# A minibinder for the strand edge of a Daphnia aladin-like protein

The target was an aladin-like protein from Daphnia, possibly a single domain of it. Its binding site was an exposed β-strand edge with the neighboring strands and loops. Every structure and binding outcome described here was computed rather than measured.

Target sequence: MDGHIQAAAWSPCGTKAIFADSVHLILDCVGKSSSTKASTVVADFTETQSLTEETERFGGLVQDLVWDSRGERLVVIFRTTDYVALFRTLYSPTLSLFPCGVMKGELDEVATTIQFKPDFENGSLLTVGWSSGRIQHVPFYFLPQQLET

Starting binder, 75 residues: MSRLERVLERLRKIIEEVRRILNDRESDETFREKLEEARRLAREKLPGIDEVESFGIYPDPDGTQVDILFNLRPQ

This is the structural model for those sequences.
Amino acid sequence: MDGHIQAAAWSPCGTKAIFADSVHLILDCVGKSSSTKASTVVADFTETQSLTEETERFGGLVQDLVWDSRGERLVVIFRTTDYVALFRTLYSPTLSLFPCGVMKGELDEVATTIQFKPDFENGSLLTVGWSSGRIQHVPFYFLPQQLET
Amino acid sequence: MSRLERVLERLRKIIEEVRRILNDRESDETFREKLEEARRLAREKLPGIDEVESFGIYPDPDGTQVDILFNLRPQ
Repeated sequence: MDGHIQAAAWSPCGTKAIFADSVHLILDCVGKSSSTKASTVVADFTETQSLTEETERFGGLVQDLVWDSRGERLVVIFRTTDYVALFRTLYSPTLSLFPCGVMKGELDEVATTIQFKPDFENGSLLTVGWSSGRIQHVPFYFLPQQLET
Repeated sequence: MSRLERVLERLRKIIEEVRRILNDRESDETFREKLEEARRLAREKLPGIDEVESFGIYPDPDGTQVDILFNLRPQ
């Protein structure tokens, strides 16, 4: 085991952690022995990705990550790309991350700080600190879709 | 009342209209059309709210949820 961990986020129940190792997110079970390095890679950001617009690229070296208070959304920021990436998290039977949103700062600006506020009606409130010193509030609203009611 | 709370109240109408547009569909085939319609409505309405810098409307990969986010200007 080495000290390559750059950031970590805890599940709301405190039983699992996701940590960043360069361009990877790694799921680990909290309270186990040193076997944590045998844990599952759940994301690989070596190559940049887009969600809907090809110019909205995210990826590269991971800087930080946070889970919302419901354990349903994970936000990841990067050192080398401008976009803040939003993922839906789902356990079935392992953790899966589905990209479901992106945000960016102003030109040549990258996110340096992220946090979620609890108890936000119909969503979550993200606060982003940008490298310029700009503080930005980002309300997220989650609209379930009933495609197979 | 904080500035943030006032902005959030002004966004509620837009959020409800987006929800109506997205829910007014009969199949997966019309979802992308409704998604683009919702994006157009937001682009049309949001310039009237100075506090909003930008927005995004994003479906998850299997289409079971849609996220709306608003990037708000700092004050």

In the starting model, binder residues 64 to 72, mostly its second strand, made backbone hydrogen bonds along target His137 to Gln145. The binder's first helix covered target Phe120, Pro139, Tyr141 and Leu143, while its aspartates paired with target Arg73 and Arg88. Each candidate was made from the best design so far, called the parent, and compared with it.

## The paired strand and its flanks

Candidate 1 carried L22W, Y58I and T64S. Binder Leu22 had grazed target Leu143 and Gln145, Tyr58 had covered target Leu51, Cys100 and Gly101, and Thr64 had bonded to the target Gln145 backbone. Predicted affinity was essentially unchanged, and the parent stayed. Trp22 rested on target Leu143, the smaller Ile58 kept only target Cys100, and Ser64 preserved the backbone bond. Gains and losses may have cancelled.

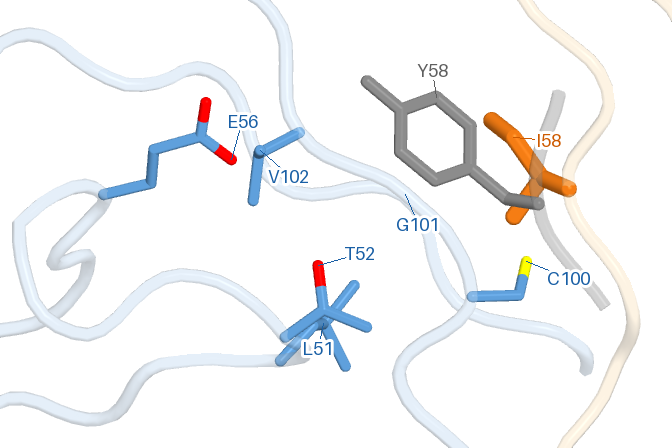
Y58I beside target Leu51, Cys100 and Gly101, with the old side chain gray, the new one orange and target residues blue. Here and below, any dashes link polar atoms that lie close in one sampled model; the text counts only contacts that most of the models share.

Candidate 2 combined E53Q, L69F and F70H. Binder Glu53 had formed a salt bridge with target Arg134, Leu69 had touched target Val138 and Phe140, and Phe70 had lain against target Pro139 and Tyr141. The calculation strongly disfavored the set, and it was dropped. No reliable binding geometry emerged. Polar histidine may have been a poor replacement for phenylalanine on that hydrophobic surface.

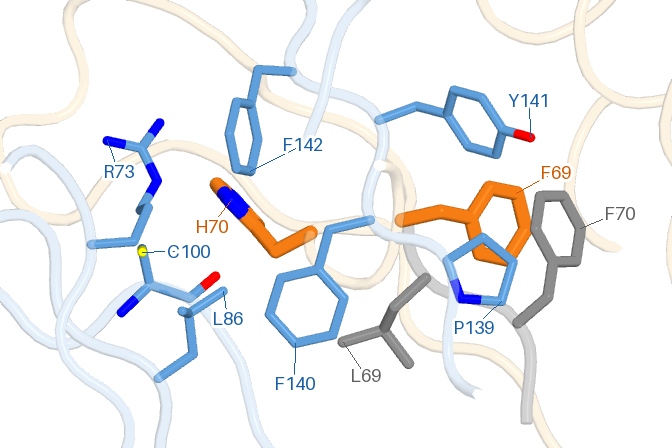
L69F and F70H, laid onto the parent's pose, near target Pro139, Phe140 and Tyr141.

Candidate 3 introduced R12E, Q65M and I68V. Binder Arg12 had lacked a steady partner, Gln65 had hydrogen-bonded to target Arg73, and Ile68 had touched target Leu143 while pairing with the target Tyr141 backbone. Computed binding went up, making this the parent. Met65 lay against target Arg88, Phe142, Leu143 and Pro144, Glu12 reached target Tyr141, and Val68 kept the earlier contacts. Flexible, nonpolar methionine plausibly suited that largely hydrophobic patch, although its contribution was not isolated.

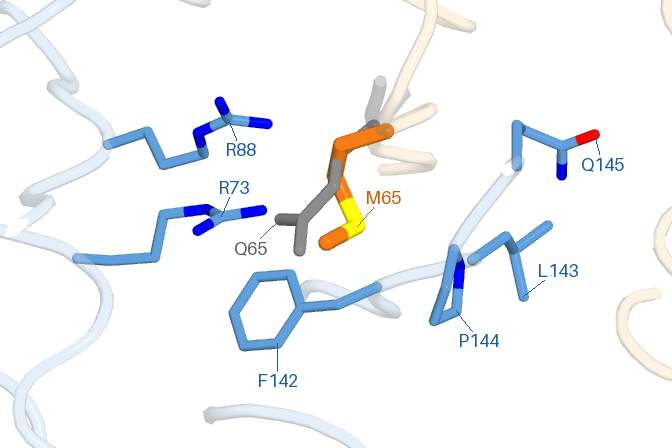
Q65M among target Arg73, Arg88, Phe142, Leu143 and Pro144.

Candidate 4 contained E12R, D60S and L72H. Binder Glu12 had touched target Tyr141, Asp60 had formed a salt bridge with target Arg88, and Leu72 had sat on target His137 and Pro139. Predicted affinity was much lower, and the binder could not be placed with confidence. Arg12 had been compatible with the starting complex, so the lost charge pair or the loss of leucine seemed likelier causes.

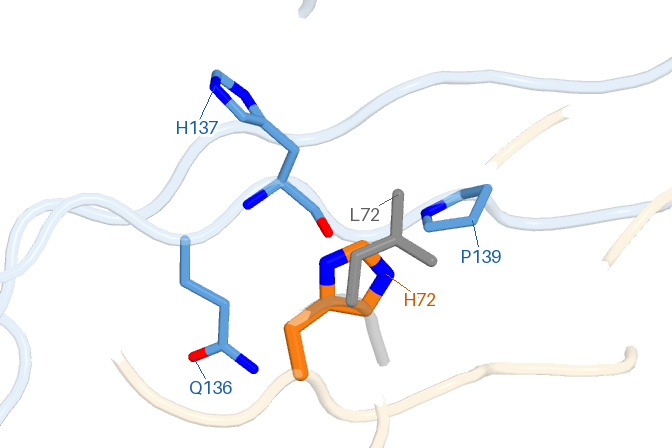
L72H beside target Gln136, His137 and Pro139.

## The first helix and the strand beside it

Candidate 5 brought together L8F, I15N and E53K. Binder Leu8 had contacted target Phe120 and Pro139, Ile15 had contacted target Tyr141, and Glu53 had sat near the like-charged target Glu106. The predicted effect was negative, leaving the parent in place. The pose was uncertain, but crowding at position 8 or polarity at 15 could have outweighed any relief of charge repulsion.

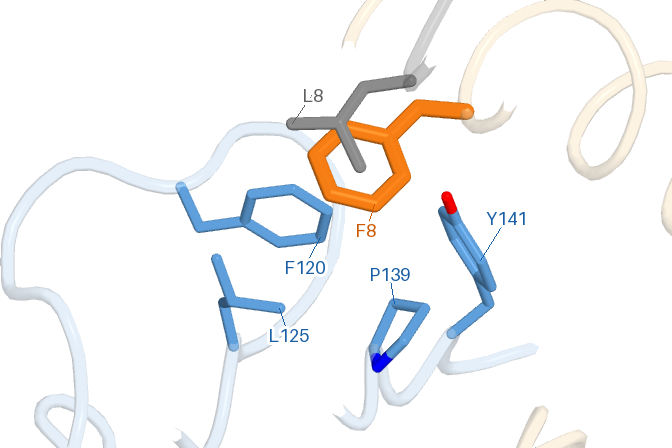
L8F near target Phe120, Leu125, Pro139 and Tyr141.

Candidate 6 carried L8T, N23L and L69F. Binder Leu8 had spanned target Phe120 and Pro139, Asn23 had brushed target Pro144 and Gln145, and Leu69 had spanned target Val138 and Phe140. Computed binding held level, and nothing was kept. Leu23 gained packing against target Pro144, Gln146 and Leu147, perhaps offsetting losses as Thr8 retained only target Phe120 and Phe69 only target Phe140. L69F was therefore tolerable in this setting.

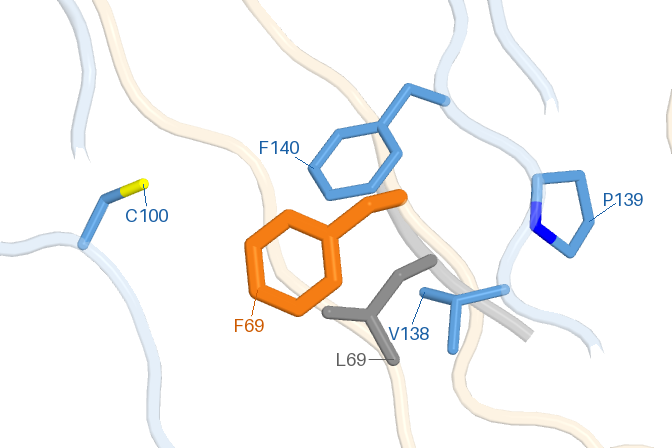
L69F near target Val138 and Phe140.

In candidate 7, E12A, N23Q and F70H altered binder Glu12 on target Tyr141, Asn23 at the fringe of target Pro144 and Gln145, and Phe70 on target Pro139 and Tyr141. The modelled interaction became far weaker, with no dependable pose. F70H had now appeared in two large losses with different companions, suggesting that Phe70 mattered.

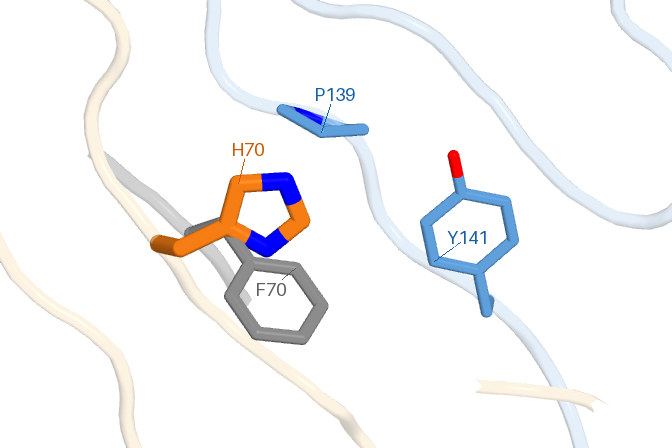
F70H beside target Pro139 and Tyr141.

Candidate 8 combined L11Y, M65W and P74D. Binder Leu11 had skimmed target Pro139 and Tyr141, Met65 had occupied the patch around target Phe142, and Pro74 had leaned on target Arg134. Predicted affinity fell sharply. No trustworthy geometry was available to explain this, though the bulky aromatics may not have fitted.

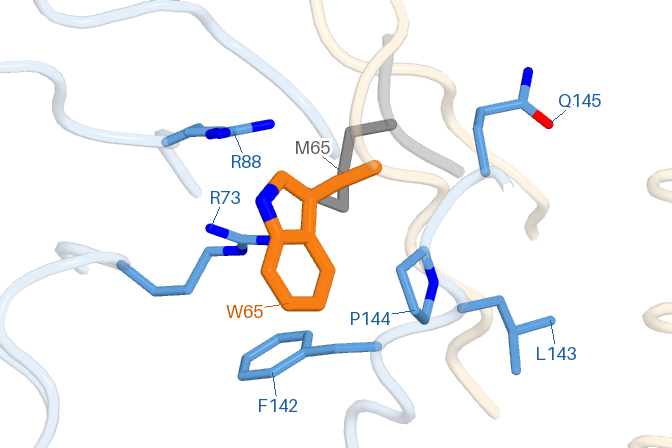
M65W among target Arg73, Arg88, Phe142 and Pro144.

Candidate 9 introduced L11A, V18T and N71D. Binder Val18 had rested on target Leu143, while Leu11 had only grazed target Pro139 and Tyr141, and Asn71 target Met103 and Gln136 to Val138. It was heavily disfavored by the calculation, which settled on no clear placement. A less hydrophobic helix face, or a charge beside target Met103, could have been responsible.

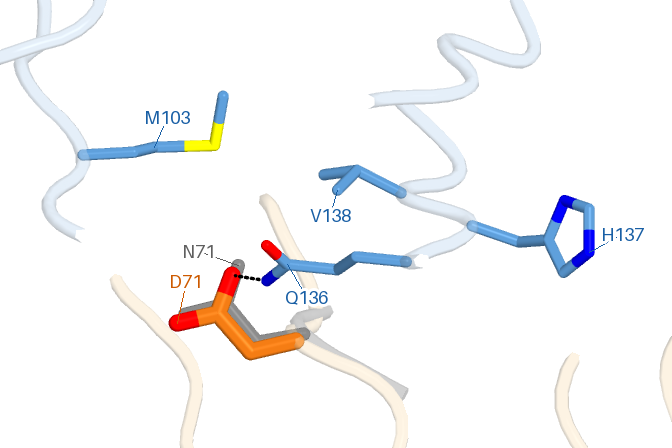
N71D near target Met103, Gln136, His137 and Val138.

Candidate 10 paired V18N with F70W, changing the binder residues that had covered target Leu143 and target Pro139 and Tyr141, respectively. Computed binding went down steeply, and the pose was unresolved. Tryptophan may have been too large, or asparagine too polar for a leucine neighbor. Candidate 3 remained the parent.

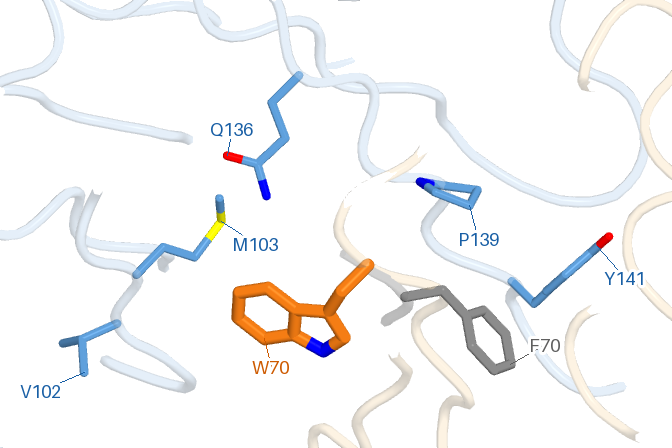
F70W with target Met103, Pro139 and Tyr141.

## The two faces of the strand and the loops

Candidate 11 carried L69M and Q75S. Binder Leu69 had packed against target Val138 and Phe140, whereas the terminal Gln75 had made no lasting contact. The modelled interaction got stronger, and both substitutions were carried forward. Met69 kept the same partners and Ser75 stayed free. Methionine may have adapted better to the surface, but the contacts did not explain the gain.

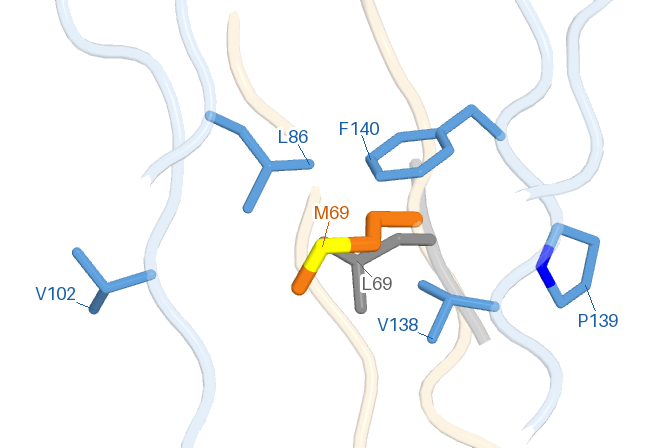
L69M near target Leu86, Val102, Val138 and Phe140.

Candidate 12 contained L11M, V18A and V68Y. Binder Leu11 had lightly touched target Pro139 and Tyr141, and both valines had met target Leu143, with Val68 also bonded to the target Tyr141 backbone. The predicted effect was strongly negative. Tyr68 still touched target Leu143 but lost the backbone bond, and Met11 and Ala18 had no steady contacts. The large ring probably disturbed the strand pairing.

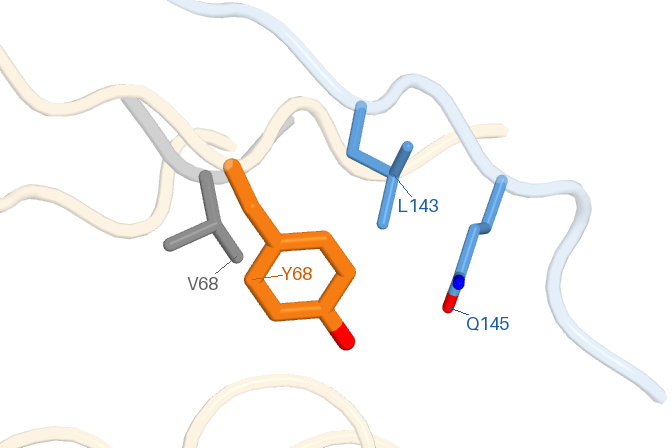
V68Y near target Leu143 and Gln145, with the old binder laid onto the new pose.

Candidate 13 paired K34R with G63E. Binder Lys34 had had no regular partner, and Gly63 had skirted target Gln145 and Leu147. The calculation showed no real preference, so the parent stood. Arg34 found no partner and Glu63 only grazed target Gln145. Links from binder Arg25 to target Gln146 and binder Asp62 to target Arg88 disappeared at no evident cost.

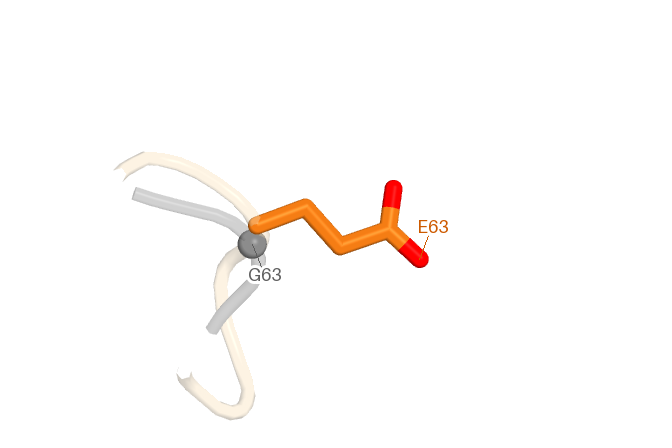
G63E, with no target residue close enough to be drawn.

Candidate 14 combined R25H, K34R and N71V. Binder Arg25 had hydrogen-bonded to target Gln146, Lys34 had been unengaged, and Asn71 had sat loosely by target Met103 and Gln136 to Val138. Predicted affinity was higher, and this became the parent. Val71 packed against target Met103, His25 bonded to the target Gln146 backbone, and Arg34 stayed free. Binder Glu53 and Pro74 also engaged target Gln136. Valine's nonpolar surface and preference for strands offered a plausible explanation, though the substitutions were not separated.

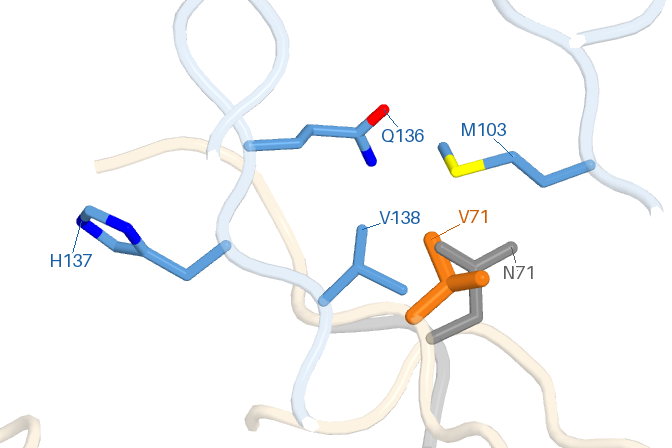
N71V beside target Met103, Gln136, His137 and Val138.

## The rim of the site and the helices

Candidate 15 introduced E26A, E37R and E53Q. Of these binder glutamates, only Glu53 had held a contact, hydrogen-bonding to target Gln136 near target Glu106. The predicted effect was neutral, and the set was not kept. Gln53 preserved the bond without the like-charge pairing, suggesting that this repulsion had cost little.

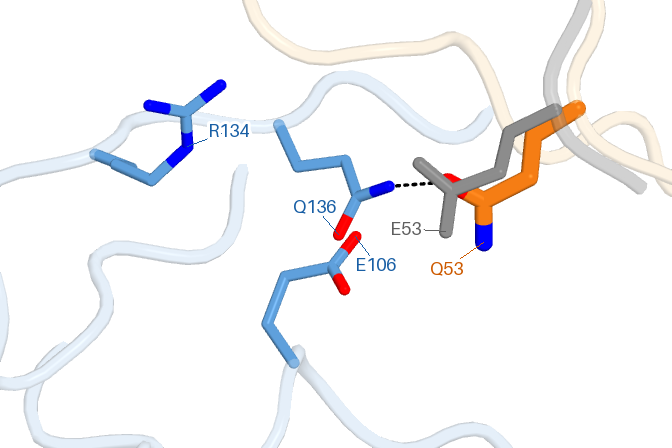
E53Q near target Glu106, Arg134 and Gln136.

Candidate 16 changed the loops at both ends of the paired strand with T64L and P74I. Binder Thr64 had bonded to the target Gln145 backbone, and Pro74 had rested on target Arg134 and Gln136. Computed binding went down. Leu64 kept the bond and reached target Leu147, but Ile74 only brushed target Ile135 and His137. Losing proline's packing and rigidity seemed the likelier cause.

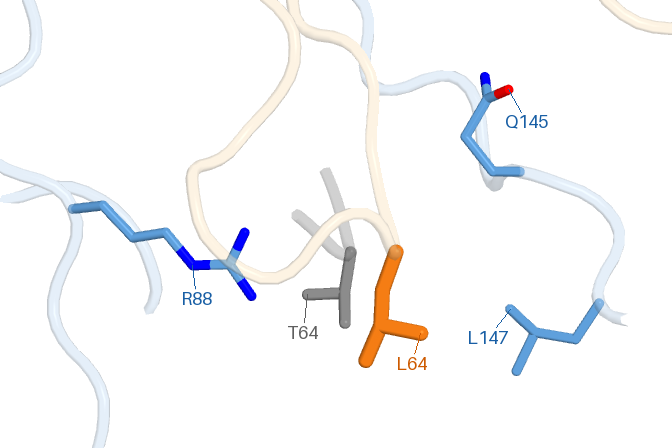
T64L near target Arg88, Gln145 and Leu147.

Candidate 17 carried E29L, A42L and G63E. Binder Glu29 and Ala42 had made no steady target contact, and Gly63 had just reached target Gln145. The calculation favored this candidate, which replaced the parent. The new residues added no contacts themselves, although binder Asn23 gained a hydrogen bond to the target Gln146 backbone. An indirect effect through the binder's own packing was possible, but the cause remained unclear.

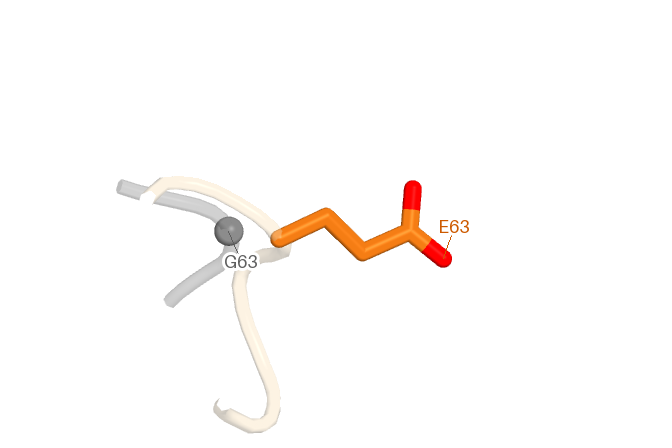
G63E, with no target residue within drawing distance.

Candidate 18 applied E33Q, A38V and I57V to binder positions without stable target contacts. Predicted affinity stayed about the same, as did the choice of parent. The new side chains remained off the interface. Binder Ile15 and Leu22 picked up target Leu143, while binder Val66 lost its packing against target Gln145.

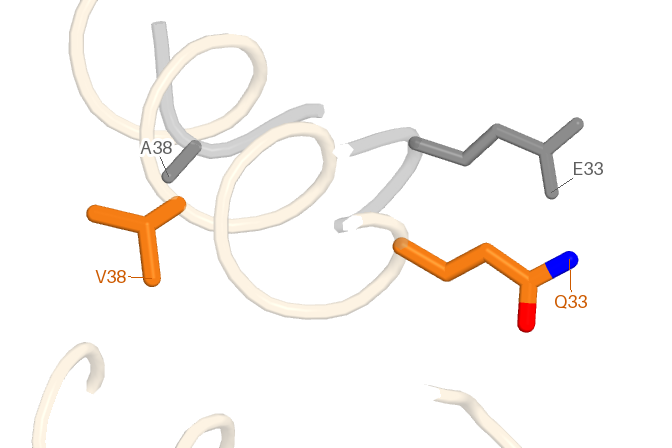
E33Q and A38V, with no target residue near enough to appear.

Candidate 19 paired V18A with E26A. Binder Val18 had lain against target Leu143, and Glu26 had lacked a partner. The modelled interaction was about as strong as before, and the parent was retained. Ala18 scarcely reached target Leu143, but binder Leu22 now packed there and may have compensated. This tolerance pointed away from V18A as the sole cause of candidate 12's loss.

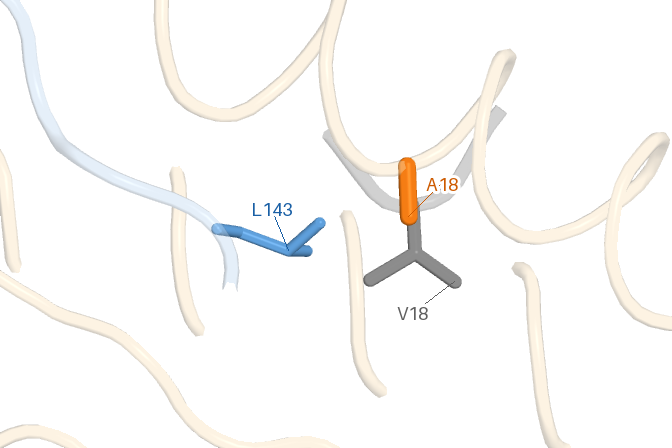
V18A beside target Leu143.

## The whole interface

Candidate 17 was the best design overall, with predicted binding far stronger than at the start. It carried R12E, R25H, E29L, K34R, A42L, G63E, Q65M, I68V, L69M, N71V and Q75S.

Final sequence: MSRLERVLERLEKIIEEVRRILNDHESDLTFRERLEEARRLLREKLPGIDEVESFGIYPDPDETMVDVMFVLRPS

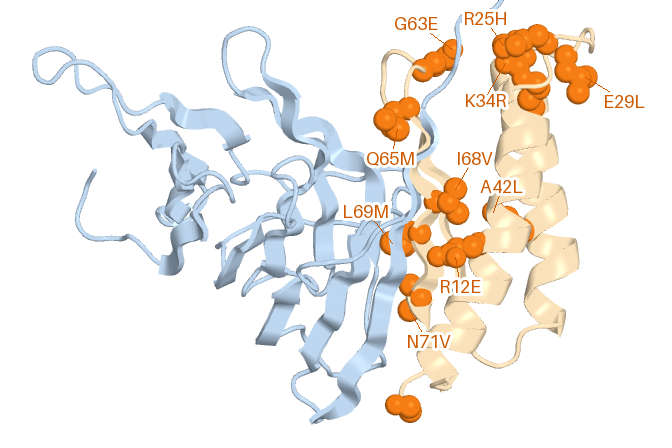
The final complex, with the target pale blue, the binder pale orange and side chains that differ from the start as orange spheres.

The predictions favored a binder strand paired along target His137 to Gln145 and lined with mostly nonpolar side chains. The best design had flexible methionines at 65 and 69 against target Phe142 and Phe140, compact valines at 68 and 71, and Phe70 and Leu72 around target Pro139. Hydrophobic binder Leu8 and Ile15 added cover from the helix, and Pro74 rested on target Arg134. Acidic binder Asp60 and Asp67 met target Arg88 and Arg73.

The calculation disfavored sets that put histidine at 70 or 72, tryptophan at 65 or 70, tyrosine at 68, aspartate at 71 or polar residues at 15 or 18, as well as sets that replaced Asp60 or Pro74. Because substitutions always came in groups, these preferences were inferred rather than isolated. Overall, the predictions favored moderately sized hydrophobic side chains that left the backbone pairing intact.